The target was a DUF4142 domain-containing protein from Cytophagales: MKTSTAGTLLLAACLLTACGNDAKDKAQEQNEARIDKQATAMSDDAKKEAKQVAGYMVDLFSMGLTEYELSKIALQKATNPEVRSYAQQAMNAHQQSEKSLRDAARQLNVTLPAGLSDDGEDRVSELQNTKAGTAFDIQYLKEMGTVNNKTIDLAKDLRDDAPTDQVRDIAKKILADDNTHKDRAKQLKNVLE

The starting binder was a nanobody, numbered sequentially along its chain: EVQLVESGGGLVQPGGSLRLSCAASGFSLFSISPIGWVRRAPGKGEELVAYLIAVFNSTWYADSVKGRFTISADISKNTAYLQMNSLRVEDTAVYYCARGKRMFSTPSNVDYWGQGTLVTVSS

The predicted pose of the binder on its target:
Amino acid sequence: MKTSTAGTLLLAACLLTACGNDAKDKAQEQNEARIDKQATAMSDDAKKEAKQVAGYMVDLFSMGLTEYELSKIALQKATNPEVRSYAQQAMNAHQQSEKSLRDAARQLNVTLPAGLSDDGEDRVSELQNTKAGTAFDIQYLKEMGTVNNKTIDLAKDLRDDAPTDQVRDIAKKILADDNTHKDRAKQLKNVLE
Amino acid sequence: EVQLVESGGGLVQPGGSLRLSCAASGFSLFSISPIGWVRRAPGKGEELVAYLIAVFNSTWYADSVKGRFTISADISKNTAYLQMNSLRVEDTAVYYCARGKRMFSTPSNVDYWGQGTLVTVSS
């Protein structure tokens, strides 16, 4: 096994030391602390810009985890074959974007969330507790539309403020994928309603 | 007016070391904008060697120089440095300080270039 024990222990220690419960907030607190240690009062605007970029990456990654977990539930419980196909496509797109965001975050010394946000956990729990059937399929598609609306805005912001071509290209791909997934979810929802 | 002024080039034997400096004026190096080094060897195109995004404390190095070169900055002097160790004949090039909107593995999106400083590695 070749996992980095030191990196894992640091993340676990942060989660165990009574940081805020929301994984997204914990990650961004670490980013802001790290940026603030790059000290000079003459650089407040630069720190603000860096915190915004880190925040877009954190929030985008957090929403992507939610999309992935919702889609994993739908692969198990959706009965409509087009909804199952949609869920598989969403999971595949997320796996690619997750790897890319992790690589970019590592390059920029940006910490990404270790797990779902509180909002993500609430959405996943609600969908998991919904009985299989057409109502489940419609609820899944509605939740994916809601999350995609948010990720489209975040991807636009990250694209526009990206400090590297790597980050900008990742944001552009996420934006394209999210627009496609939003449109498909709307189409499928309309057919089922 | 944005200016980038390089210094520290010269002739060195293989295995030697040089430190390049890039004094910046008209903007702060403590920024989300990358500052870095591009080199052009005789008869070759431009190669992005290294860059720094100071506000993230993020550095990047081309594979050809990784482990031998170190980019750094002294924010109080608004000056970037490239420490070049274990120099090889193939490191011979004109080295340009460059400021970019975005940088990656190629020197795209460079806004401002310095005048260049020659590094010659030969016996």

All structures and changes in binding were computed, not measured.

## Step 1: S58A/M103Y

S58A/M103Y seemed to leave predicted affinity intact. In the binder's CDR2, Ala58 still lay against target Leu108 but lost serine's hydrogen bond to the target's Gln107 backbone. In CDR3, Tyr103 packed against target Thr164, Asp165 and Arg168, whereas methionine had made only glancing contact, but binder Arg102 lost some packing. Gains and losses may have cancelled, and the starting sequence remained the working design.

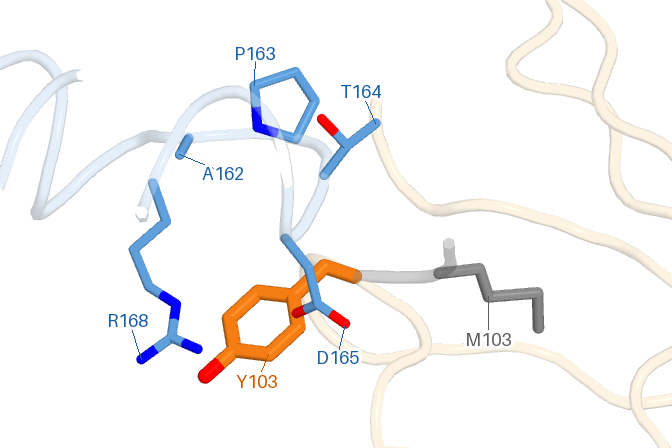
M103Y near target Thr164, Asp165 and Arg168, with the old side chain gray, the new one orange and target residues blue. Throughout, dashed lines are the polar contacts of just the one model drawn; only those that persist from model to model count as bonds in the text.

## Step 2: N109S

Scoring N109S suggested unchanged binding in the model. Binder Asn109 had hydrogen-bonded to target Asp165, which the shorter serine hardly reached. That bond apparently contributed little, and the mutation was not kept.

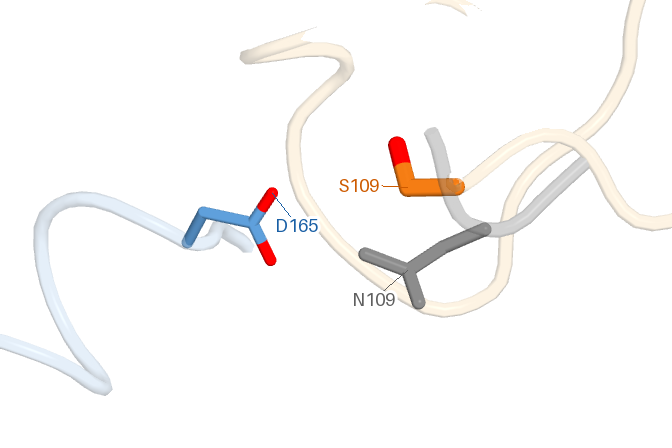
N109S beside target Asp165.

## Step 3: F56W

F56W was expected to weaken the complex greatly. Binder Phe56 had sat among target Ala50, Val53, Leu108 and Val110, with its backbone hydrogen-bonded to target Asn109. The variant could not be placed reliably and was dropped. This hydrophobic patch may have had room for a phenyl ring but not for a larger indole.

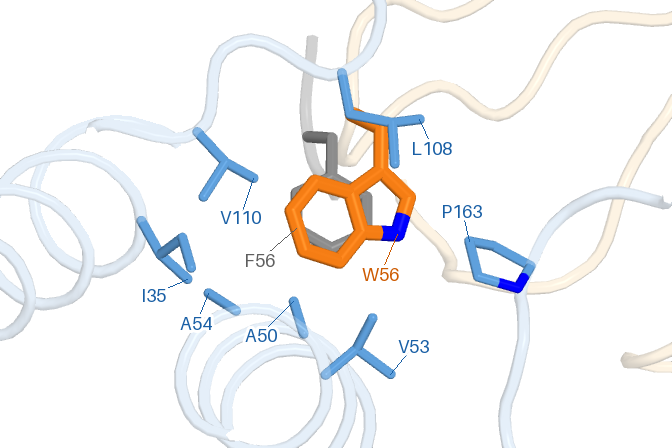
F56W among target Ala50, Val53, Leu108 and Val110.

## Step 4: I53M/R102W

I53M/R102W seemed to diminish predicted affinity sharply. Binder Ile53 had only brushed the target, while Arg102 had stretched along target Ala162, Pro163, Thr164 and Arg168. Replacing that flexible chain with a rigid ring was a plausible cause, but with two mutations and no dependable structure, neither could be singled out. Both were discarded.

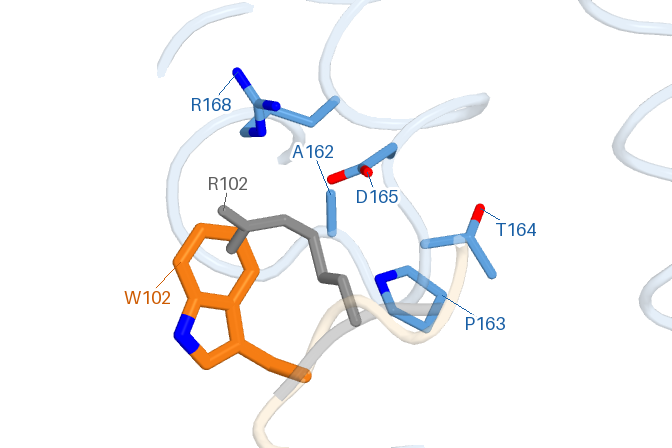
R102W beside target Ala162 to Asp165 and Arg168.

## Step 5: P34F/I53V

Scoring P34F/I53V suggested far poorer predicted binding. Binder Pro34 and Ile53 had both lain at the edge of contact with target Pro163, so lost contacts hardly explained the result, and the variant's position was uncertain. Exchanging proline for a bulky ring might have reshaped CDR1. The working design stayed as it was.

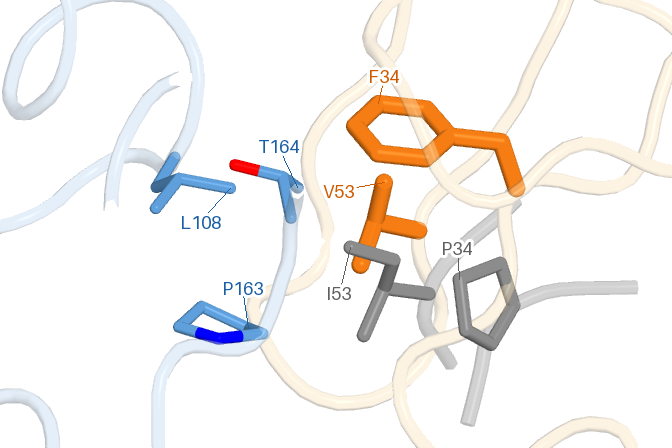
P34F/I53V near target Leu108, Pro163 and Thr164.

## Step 6: V55D/R102V

V55D/R102V was expected to destabilize the complex severely. Binder Val55 had rested on target Ala46 and Ala50, whose methyl groups could offer nothing to a charged aspartate. Valine at binder position 102 also lacked arginine's reach. Either could explain why no convincing binding arrangement emerged, and the pair was set aside.

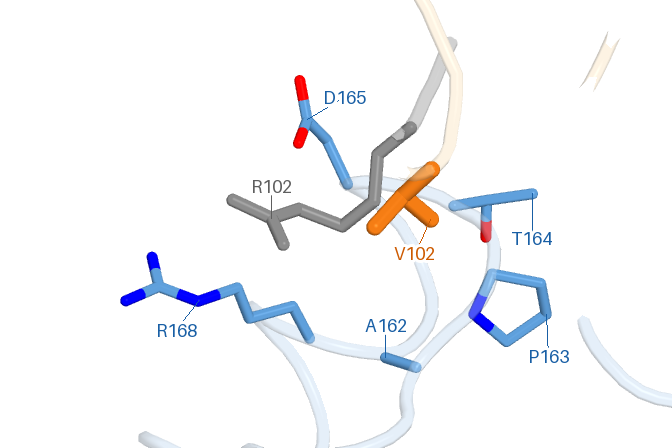
R102V, overlaid on the working design's pose, near target Ala162 to Asp165 and Arg168.

## Step 7: F30N/N57G

F30N/N57G appeared to lower predicted affinity. In CDR1, Phe30 had covered target Gln38, Thr40, Ser43, Ala46 and Lys47, whereas Asn30 met only Met42. Binder Gly57 preserved the backbone hydrogen bond to target Asn109, though glycine may have loosened the loop. The cost could have come from either position, and neither mutation was kept.

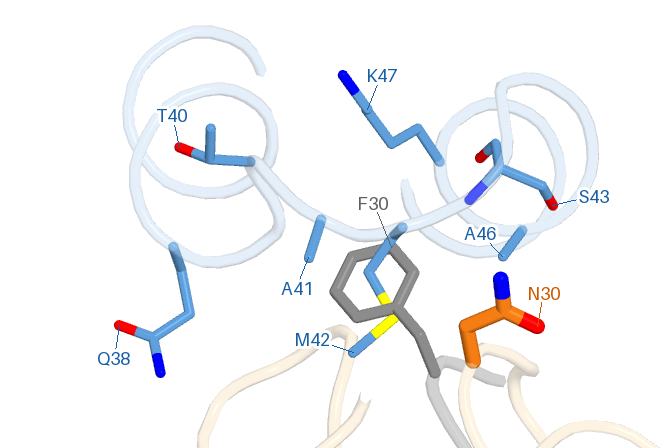
F30N near target Gln38, Met42, Ser43, Ala46 and Lys47.

## Step 8: I32R/F104L

Modelling I32R/F104L suggested much poorer binding. Binder Arg32 formed a salt bridge with target Glu49 and a hydrogen bond to the Asp161 backbone, but gave up isoleucine's packing on target Val53 and Pro163. Binder Leu104 picked up target Gln166. Polar contacts must repay the cost of shedding water, and these perhaps could not also make up for lost hydrophobic packing. The pair was rejected.

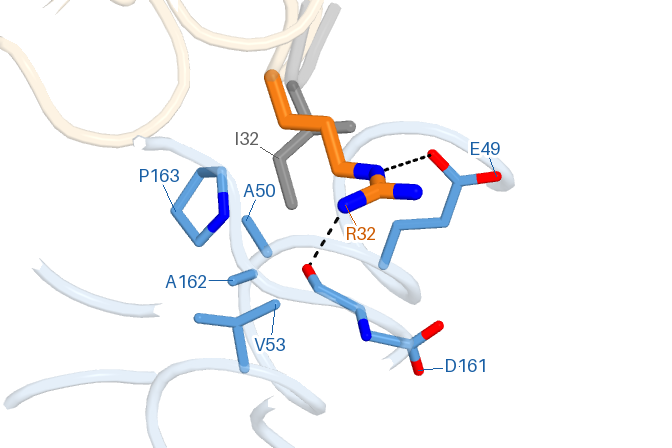
I32R among target Glu49, Val53, Asp161 and Pro163.

## Step 9: V55W/T59S

V55W/T59S was expected to weaken the complex markedly, and no trustworthy structure was obtained. Binder Thr59 had bonded to target Gln107 through its backbone, which serine could also do. Crowding by binder Trp55 against target Ala46 and Ala50 thus seemed the likelier cause, though it was not tested alone. Neither mutation was carried forward.

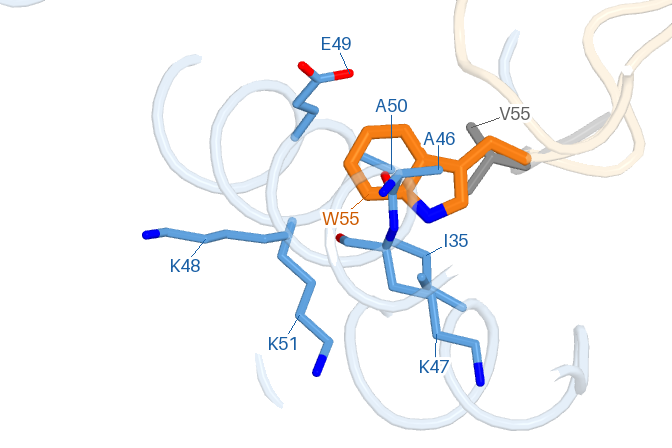
V55W, overlaid on the working design's pose, beside target Ile35 and Ala46 to Lys51.

## Step 10: I53L/G100A

I53L/G100A seemed to preserve predicted affinity. Binder Leu53 settled against target Pro163, while position 100 stayed out of steady contact. Elsewhere the binder gained packing on target Ala41, Met42 and Asp165 but lost some on Ala46 and Val53. The trade looked even, and the working design was unchanged.

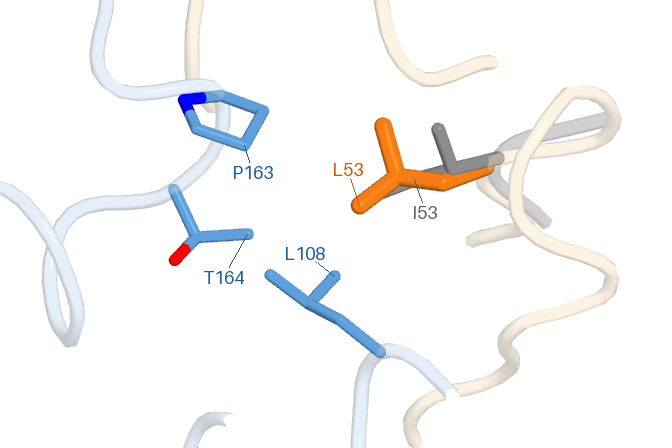
I53L near target Leu108, Pro163 and Thr164.

## Step 11: A54T/S58W

Scoring A54T/S58W pointed to far poorer predicted binding. Binder Ala54 had only grazed target Gln38, while Ser58 had fitted closely against target Gln107 and Leu108. Tryptophan may have been too large there, or branched threonine may have strained CDR2. Without a reliable placement the cause stayed open, and both were dropped.

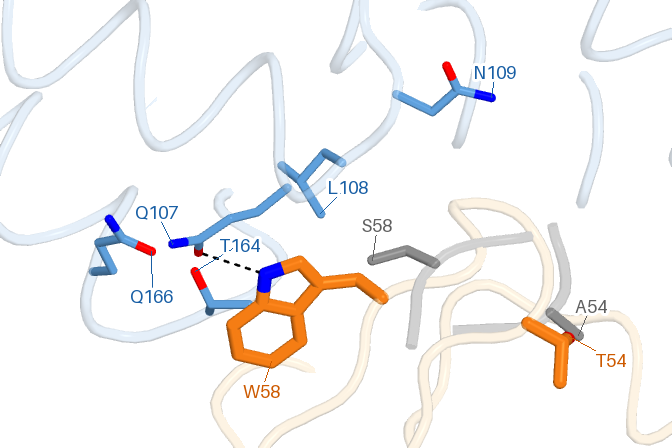
A54T/S58W with target Gln107, Leu108, Asn109, Thr164 and Gln166.

## Step 12: F30S

F30S was expected to strengthen the complex. Binder Ser30 gave up the ring's broad contacts, instead touching target Met42 and hydrogen-bonding to the Ser43 backbone. Binder Val55 also gained target Met42 and Lys47, and framework Ile75 reached target Ala41. The small side chain probably let its neighbors sit closer to this target loop. This variant became the working design.

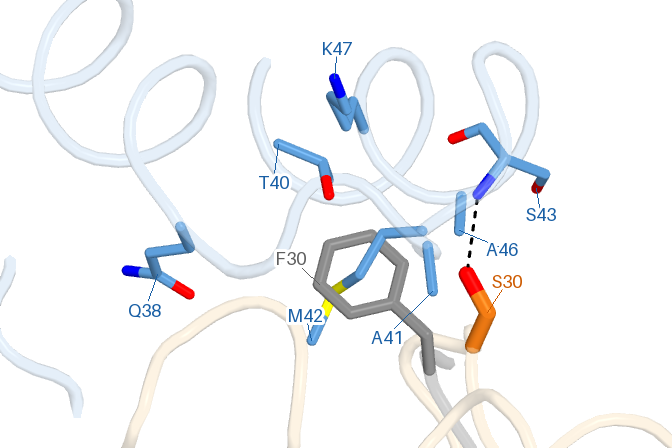
F30S near target Gln38, Ala41, Met42, Ser43 and Lys47.

## Step 13: S30Y

S30Y seemed to diminish predicted affinity. Binder Tyr30 returned to target Gln38, Ala46 and Lys47, much like phenylalanine, and the contacts just gained by binder Val55 and Ile75 disappeared. This supported the idea that a ring here obstructed packing elsewhere. Ser30 was retained.

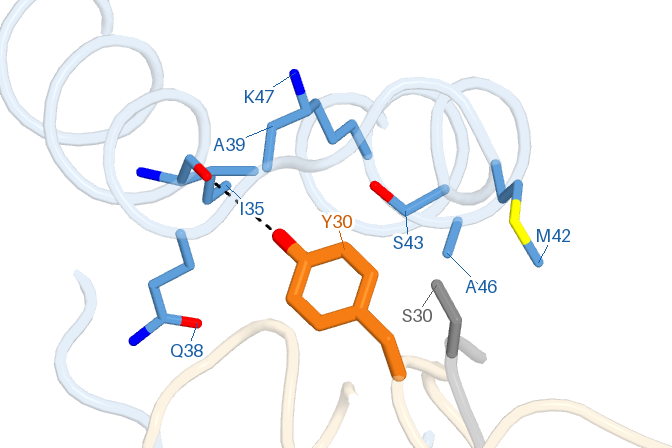
S30Y among target Gln38, Met42, Ser43, Ala46 and Lys47.

## Step 14: K101H/F104N

Modelling K101H/F104N suggested essentially unchanged binding. Binder His101 only skimmed target Pro163. Asn104 packed against and hydrogen-bonded to target Asp165, which phenylalanine had scarcely touched. As in step 2, a bond to this aspartate seemed to matter little, and the pair was not adopted.

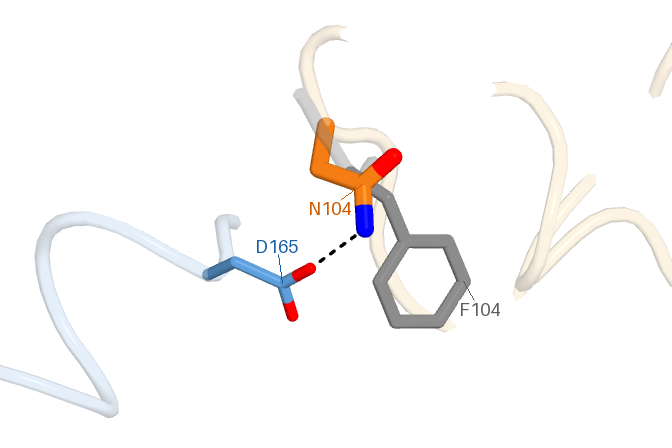
F104N beside target Asp165.

## Step 15: A54P/F104S

A54P/F104S was expected to stabilize the complex. Binder Pro54, like alanine, made only faint contact with target Gln38 and Met42. Binder Ser104 packed against target Asp165, and Lys101 gained a hydrogen bond to the target's Asp160 backbone. Proline may have stiffened CDR2, or serine may have eased CDR3 closer. Both joined the working design.

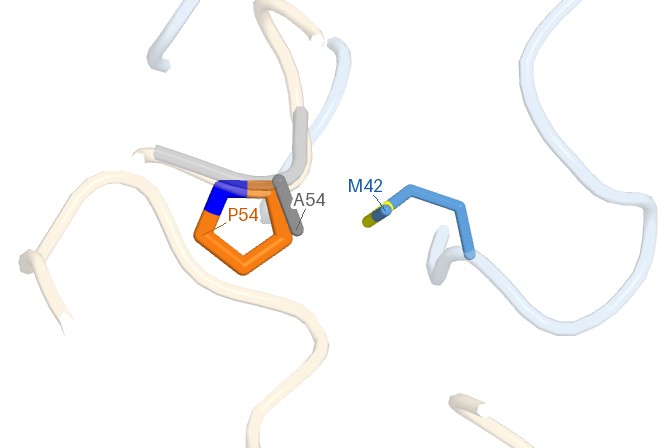
A54P beside target Met42.

## Step 16: S30R

S30R appeared to reduce predicted affinity. Binder Arg30 made hydrogen bonds with target Ala41 and Ser43 but lost serine's packing on Met42. Although binder Pro54 took up contact with that methionine, Ile32 lost target Val53 and Lys101 lost target Asp160. A large residue again seemed to disturb the wider fit, so Ser30 stayed.

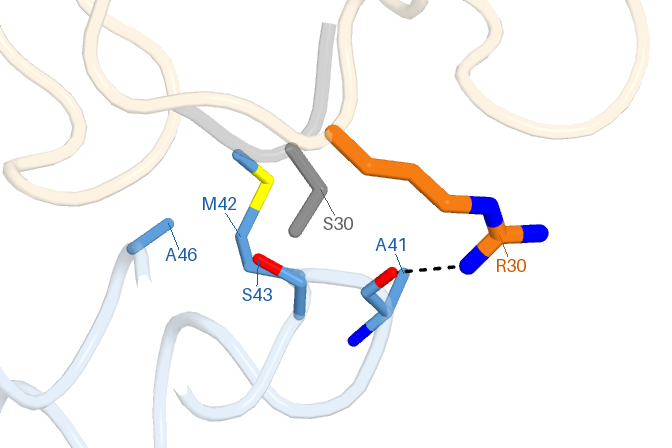
S30R near target Ala41, Met42, Ser43 and Ala46.

## Step 17: Y51N/T59H

Scoring Y51N/T59H suggested better predicted binding. Binder Asn51 relinquished tyrosine's contact with target Thr164, while His59 restored a backbone hydrogen bond to target Gln107 that Thr59 no longer held. Binder Pro54, Phe56 and Ser58 gained contacts with target Met42, Pro163 and Gln107, respectively. Closer seating of CDR2 apparently outweighed losses in CDR1 and CDR3, and both mutations were carried forward.

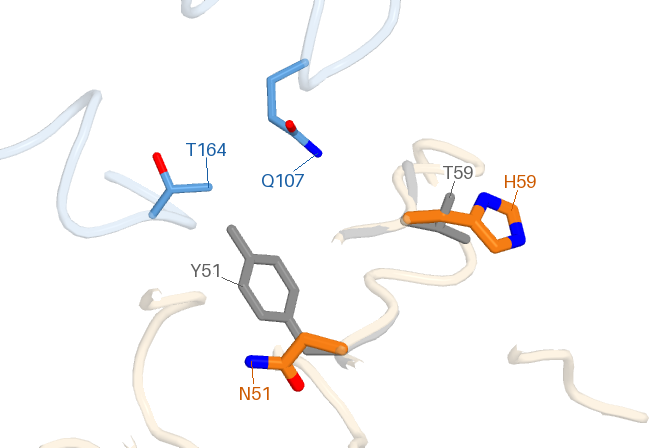
Y51N/T59H near target Gln107 and Thr164.

## Step 18: V55Y/S58F

V55Y/S58F was expected to weaken the complex greatly. Binder Tyr55 reached target Ala39 but left Ala46 and Lys47, and Phe58 replaced serine's hydrogen bonds to target Gln107 with packing. Between them, binder Phe56 lost target Ala50 and Val53, suggesting that the added bulk pried it from its patch. The pair was discarded.

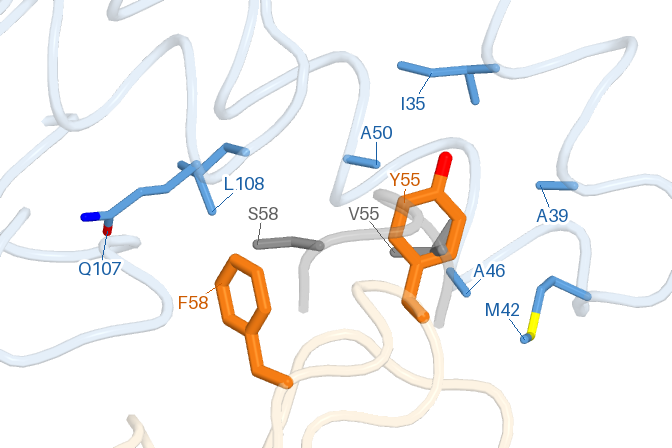
V55Y/S58F among target Ala39, Met42, Ala46, Ala50, Gln107 and Leu108.

## What the predictions favored

The best design of the series carried F30S/Y51N/A54P/T59H/F104S and ranked far above the start in predicted binding: EVQLVESGGGLVQPGGSLRLSCAASGFSLSSISPIGWVRRAPGKGEELVANLIPVFNSHWYADSVKGRFTISADISKNTAYLQMNSLRVEDTAVYYCARGKRMSSTPSNVDYWGQGTLVTVSS

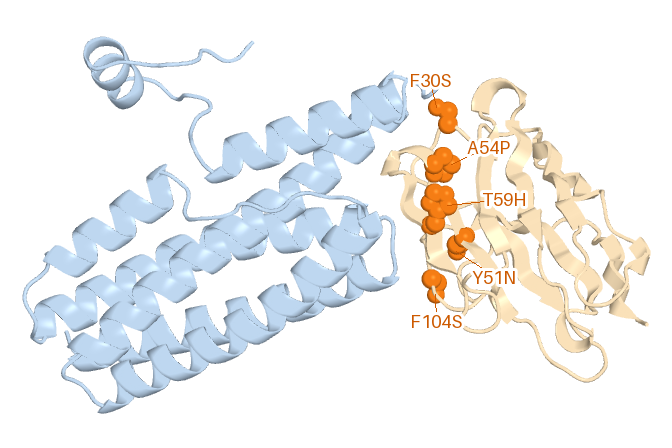
The whole final complex, with the target pale blue, the binder pale orange and side chains that differ from the start as orange spheres.

The predictions favored a closely seated CDR2. Binder Phe56 filled the hydrophobic patch of target Ala50, Val53, Leu108, Val110 and Pro163, and compact Val55 lay against target Met42 and the neighboring helix. Binder residues 56 to 59 hydrogen-bonded to target Gln107 and Asn109, largely through backbone atoms.

Around this core, the preferred binder had a small, polar Ser30 at target Met42 and Ser43, a hydrophobic Ile32 by target Pro163, and a long Arg102 along the target's Ala162 to Arg168 stretch, forming a salt bridge with Asp165. Binder Pro54 with Ser104, and Asn51 with His59, helped as pairs, with individual contributions unresolved.

Adding or removing a hydrogen bond to target Asp165 made little predicted difference. The clearest things to avoid in the binder were tryptophan at 56 and an aromatic residue or arginine at 30. On the less direct evidence of paired mutations, the predictions also disfavored bulk or negative charge at 55, aromatic rings at 58, arginine at 32 and the loss of Arg102.